Researcher: The target is a C-type lectin domain-containing protein from the fish Scleropages formosus, possibly just one domain of it. Its sequence is: MKVERDQLQMSYSLLETERDQLQTNYSSLVMAKEHYIPFFHLSSAERLKACPQGWTCFSSKLYYISTERKSWSESQKDCKERGADLVIINNEEEQDFISQFTGPFWIGLSDREREGTWKWVDGTTLQEGQGYWKENQPDNYNENESCAETAKSNSQKTWNDFQCDEKLSWICEKEG

The starting design, a 74-residue minibinder, is: DSEPAFGVEIEDLEFIEVIPLLNAKGIPNVYYKFFLDRSSGKYVIIHLFKGEIIQSNLVSRERFLKEIKRVLSQ

Where does it sit?

Modeller: Across the target's loop around F40 to Q53, its strand at T56 to F58, and the helix carrying D96, F97 and Q100. Every structure and change in binding here is a computer prediction, with no laboratory measurement behind it.

Researcher: What does the swap E17L do, in the binder's second strand?

Modeller: Predicted binding is about unchanged, so the starting design remains the reference. The glutamate has no consistent partner, and the leucine only grazes target L29 as the binder repositions.

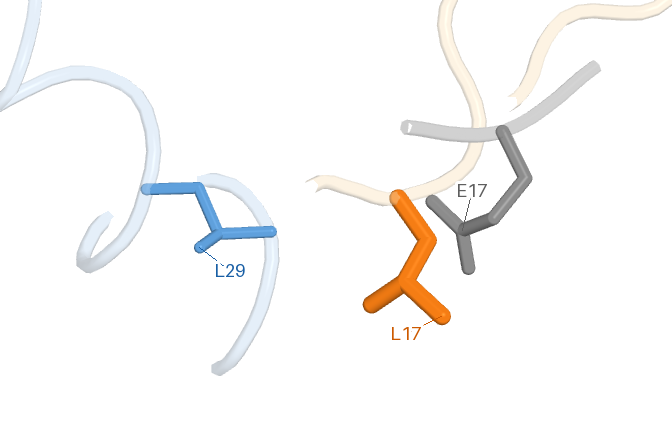
E17L beside target L29, with the old side chain gray, the new one orange and target residues blue. These views use one predicted model apiece and draw its polar contacts as dashes; only those that persist from model to model count as bonds in the text.

Researcher: And I54L, in the fifth strand?

Modeller: That mutant is expected to be a weaker binder. The isoleucine rests against target T56, C57, F58 and F97, and pairs backbone to backbone with C57. With leucine, the binder cannot be placed reliably. Isoleucine's branching near the backbone favors strands, which may matter here.

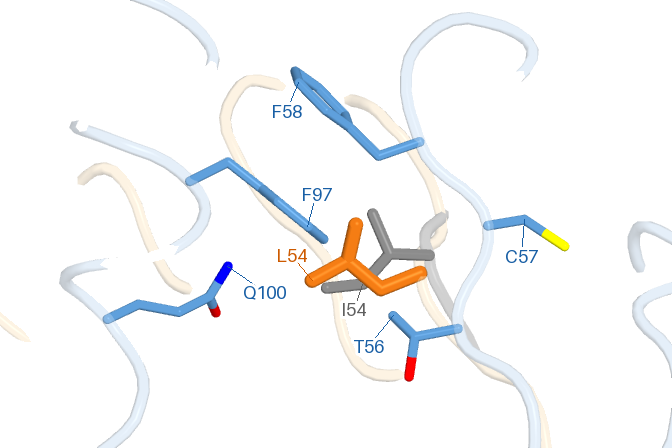
I54L laid onto the reference's pose, with target T56, C57, F58, F97 and Q100.

Researcher: What about the same swap in a loop, I10L?

Modeller: It is about as likely to bind, by the model. Isoleucine lies against target L42 and S43, while leucine keeps only L42 in an altered pose. Either hydrophobic shape seems to serve, and the reference stays.

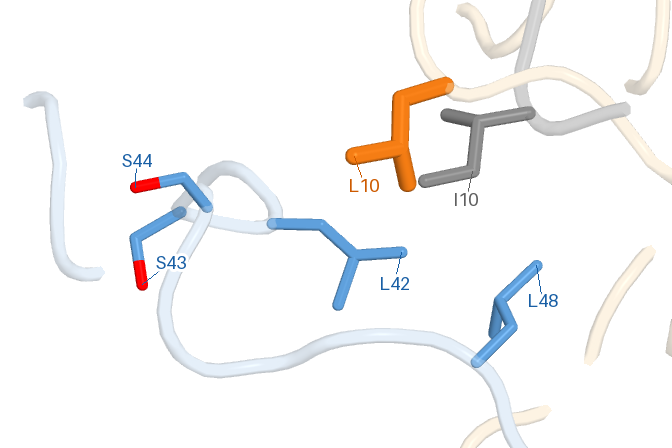
I10L with target L42, S43, S44 and L48.

Researcher: How does L72K fare, in the binder's helix?

Modeller: It is predicted to bind much more tightly and becomes the reference. Neither side chain contacts the target consistently, but the binder resettles: its F6 reaches target C51, its I10 meets F39, and its V8 makes a backbone hydrogen bond with L48. The effect seems indirect, and the contacts don't reveal how lysine causes it.

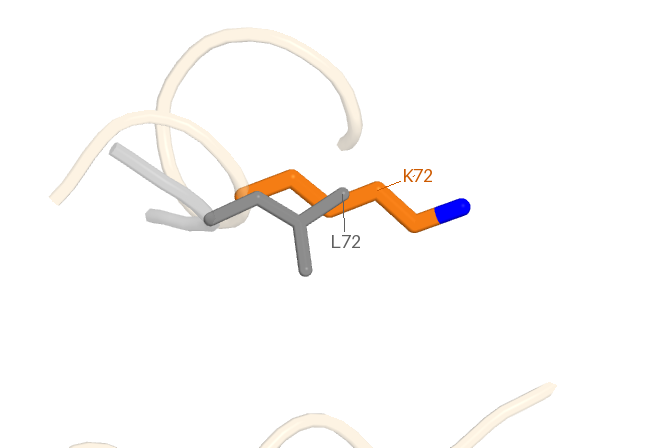
L72K, with no target residue near enough to draw.

Researcher: With K72 in place, what does S2F do?

Modeller: Expected binding holds level, and the swap is not kept. The serine's backbone hydrogen bond to target Q53 gives way to a glancing touch. Elsewhere, binder L48 gains target H41, while binder K33 loses its bond to target F40.

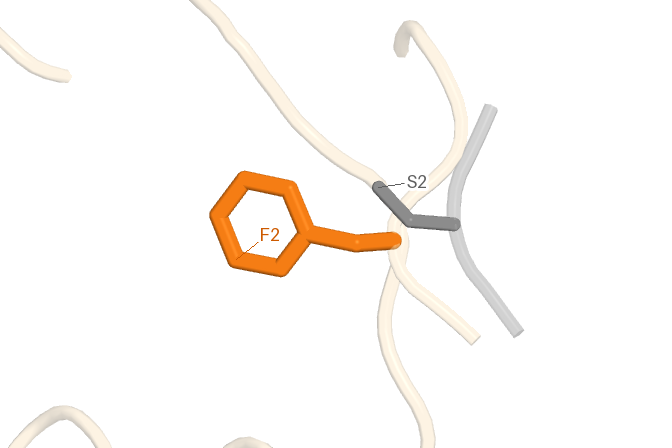
S2F, with no target residue within drawing range.

Researcher: And H47Q, in the fourth strand?

Modeller: Again there is no real change in predicted binding, so histidine stays. Its hydrogen bond to target Q100 goes, but binder F49 moves against Q100 and binder Q55 bonds to target T56, perhaps compensating.

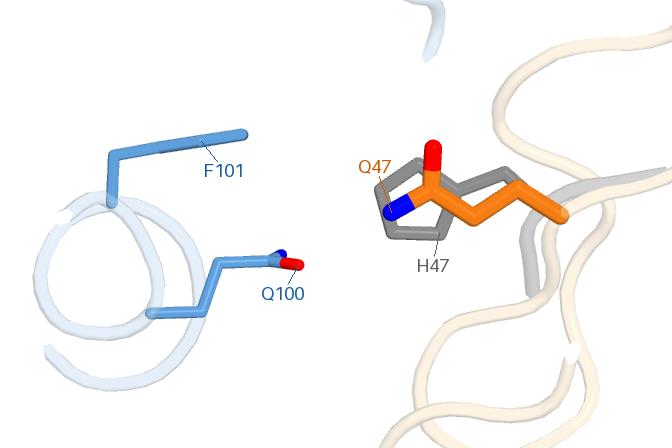
H47Q with target Q100 and F101.

Researcher: What happens with L13T, in the second strand?

Modeller: The mutant is far less likely to bind, by the model. Leucine sits against target F39, whereas threonine leaves the binder without a dependable placement. A short, polar side chain probably covers that aromatic ring poorly.

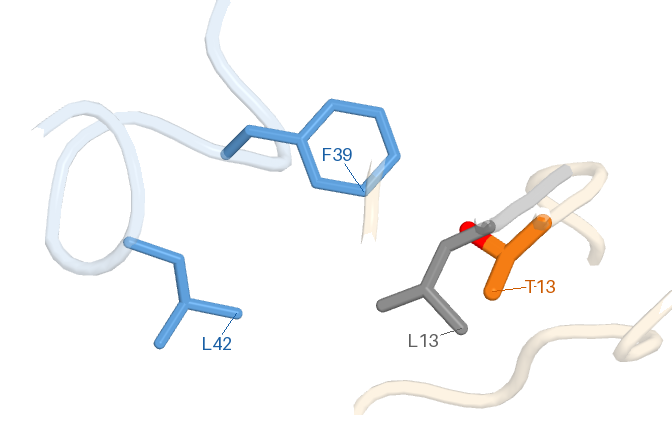
L13T with target F39 and L42.

Researcher: And K33N, in the third strand?

Modeller: It is expected to be a much weaker binder. Lysine lies along target E34 and P38, forms a salt bridge with E34, and hydrogen-bonds to the backbone of P38 and F40. Asparagine, shorter and uncharged, merely brushes target Y36. Despite new contacts elsewhere, binder L13 and F15 also lose target F39 and P38.

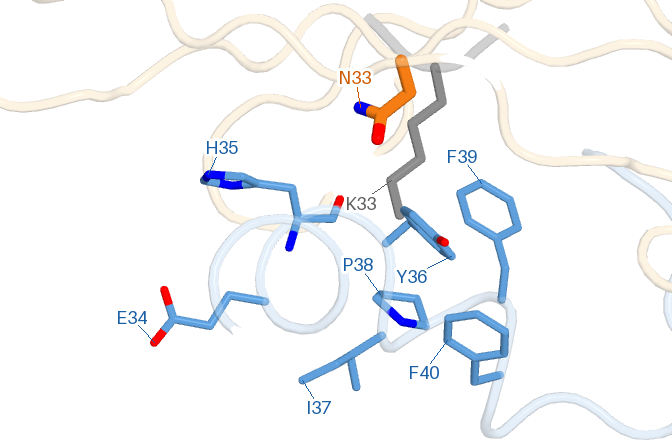
K33N with target E34 through F40.

Researcher: What about F6L, in a loop?

Modeller: The prediction is that it binds far more weakly. The ring rests on target A50 and C51, but leucine leaves both and only skims target L48. Binder K33 also loses its bond to target F40. Being hydrophobic is apparently not enough here.

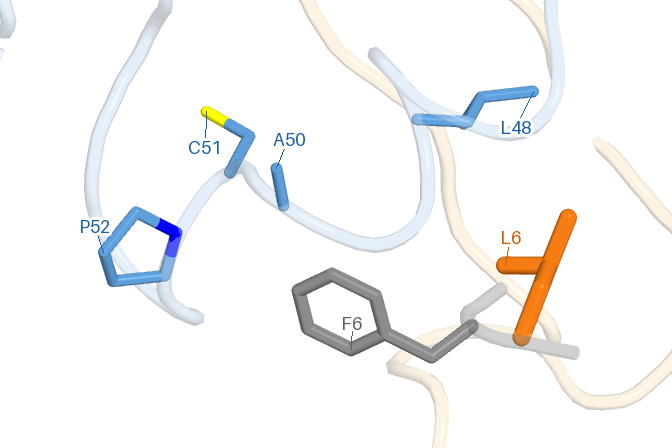
F6L with target L48, A50, C51 and P52.

Researcher: Returning to position 33, what does K33I give?

Modeller: A weaker predicted binder, though the drop is smaller than with asparagine. Isoleucine settles against target Y36 as the binder moves, giving up the salt bridge and hydrogen bonds, and binder L13 and F15 again lose their partners. Both swaps suggest that lysine's reach and charge hold this region in register.

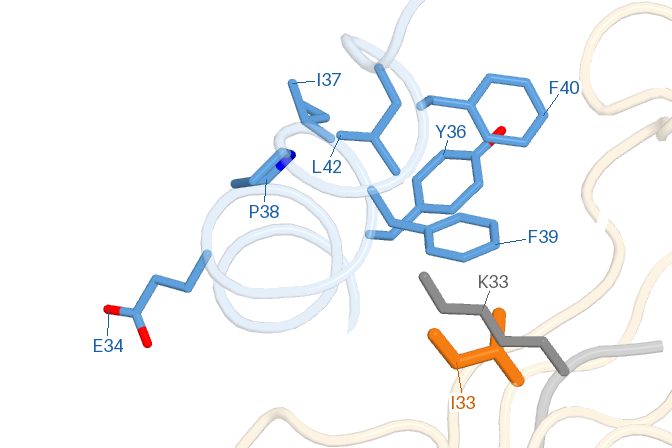
K33I with target E34, Y36 through F40, and L42.

Researcher: And N29D, in the loop before the third strand?

Modeller: This mutant is more likely to bind, by the model, and takes over as the reference, keeping K72. Neither residue has a lasting target contact. Binder E9 now lies against target R47, and binder Y31 trades hydrogen bonds to target E34 and H41 for contact with target V30. Those changes don't clearly explain the gain.

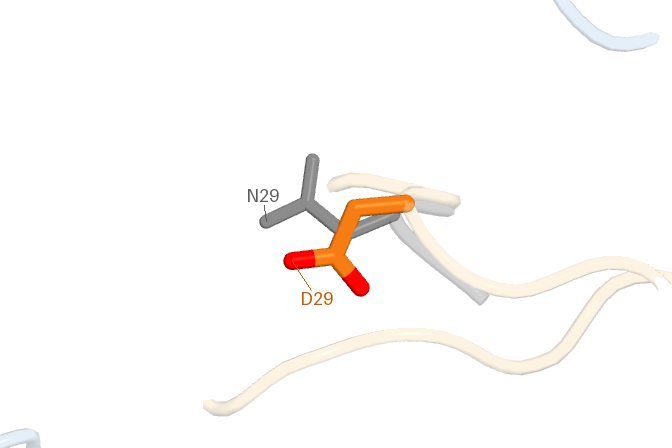
N29D, with no target residue close enough to show.

Researcher: On that reference, how does F6D do?

Modeller: It is predicted to bind about as tightly, and is not adopted. Aspartate keeps the ring's contact with target A50 and adds a hydrogen bond to its backbone, though binder G7 and S56 lose bonds to target R47 and K49. Staying on A50, which leucine fails to do, may matter more than aromaticity, although those mutants have different references.

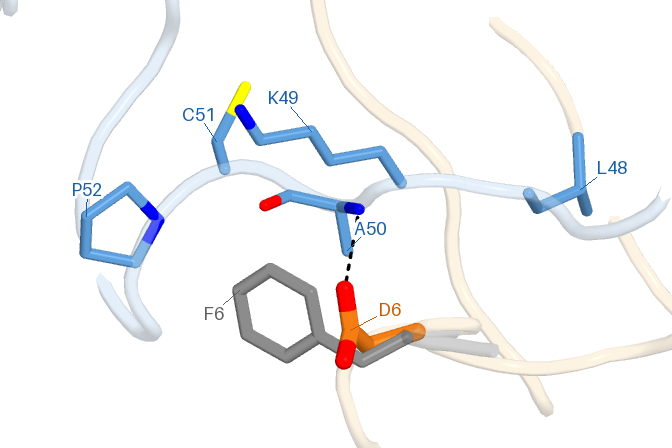
F6D with target L48 through P52.

Researcher: What about I53L, in the fifth strand?

Modeller: Expect a much weaker binder. The side chain moves from target L42 to target L48, and the whole binder is displaced. Despite some new contacts, its P4, G7 and V8 lose target Q53, R47 and L48. As at position 54, isoleucine's shape seems important.

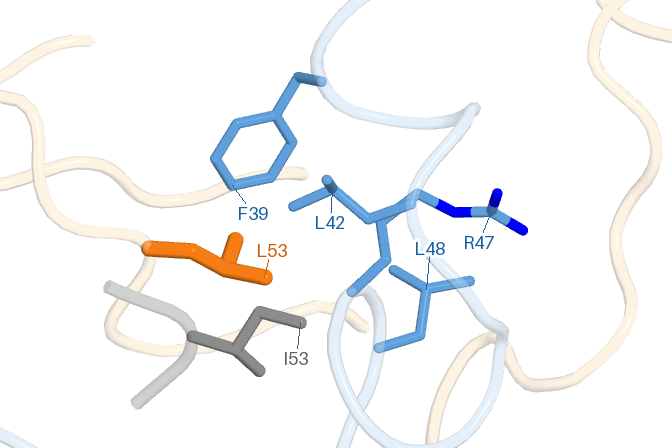
I53L with target F39, L42, R47 and L48.

Researcher: And V44E, in the fourth strand?

Modeller: By the model, binding becomes far less likely. Valine only just reaches target L48, yet glutamate yields no trustworthy pose. A charge may be unwelcome beside that hydrophobic residue, or it may disturb the binder's own sheet.

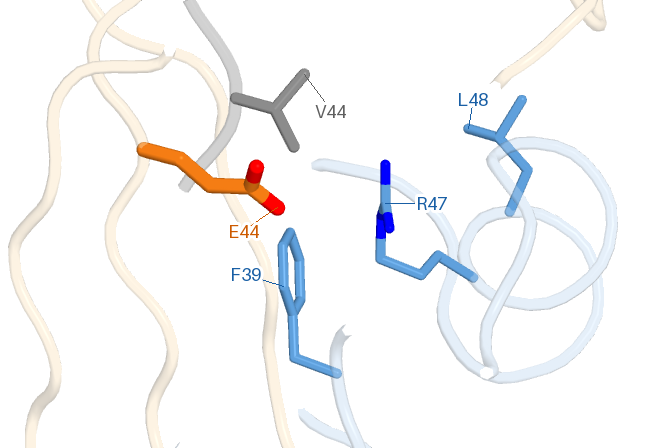
V44E with target F39, R47 and L48.

Researcher: What does K50Y do, in the loop after that strand?

Modeller: Predicted binding weakens sharply. Lysine forms a salt bridge with target D96, while tyrosine makes only faint contact with target M31, and binder Y31 loses target V30. The acidic partner seems to call for a positive charge.

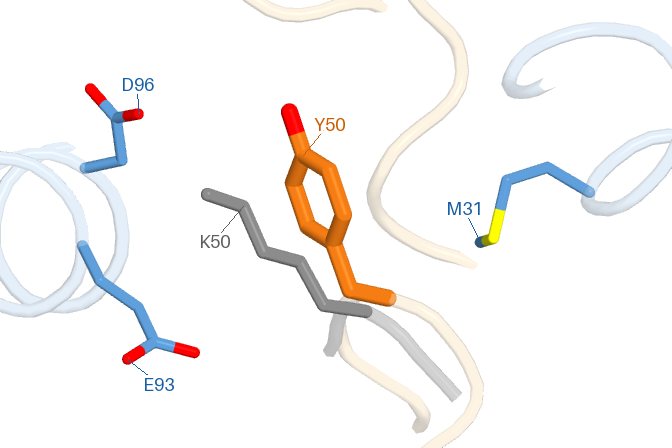
K50Y with target M31, E93 and D96.

Researcher: And V30A, in the third strand?

Modeller: It is expected to be a far weaker binder. Valine presses against target Q100, which alanine hardly reaches. Binder F49 picks up Q100, but binder F6 loses target A50. Valine's bulk probably helps seat the sheet.

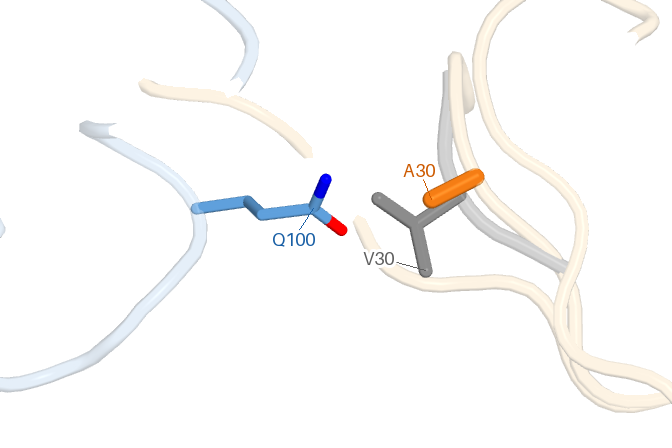
V30A with target Q100.

Researcher: Which design comes out best overall?

Modeller: The one carrying N29D+L72K, predicted to bind much more tightly than the start, with a confidently modelled interface. Its sequence is: DSEPAFGVEIEDLEFIEVIPLLNAKGIPDVYYKFFLDRSSGKYVIIHLFKGEIIQSNLVSRERFLKEIKRVKSQ

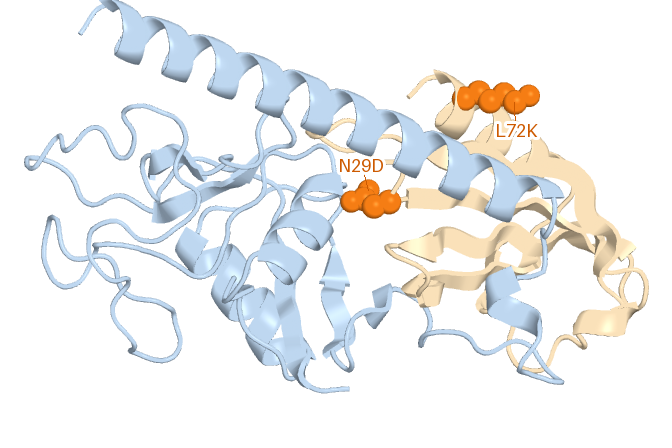
The final complex, with the target pale blue, the binder pale orange and the side chains at 29 and 72 as orange spheres.

Researcher: So what does this target want from a binder?

Modeller: The predictions favor hydrophobic side chains of the right shape: binder L13 on target F39, I53 on L42, I54 on the patch around F58 and F97, and V30 against Q100. They favor lysines at binder 33 and 50, facing target E34 and D96, and at position 6 a residue that stays on target A50, whether phenylalanine or aspartate. Binder D29 and K72 help without steady target contact, while positions 2, 10, 17 and 47 tolerate the swaps tried. The predictions argue against leucine at 6, 53 or 54, smaller side chains at 13 or 30, glutamate at 44, and removing the positive charge at 33 or 50.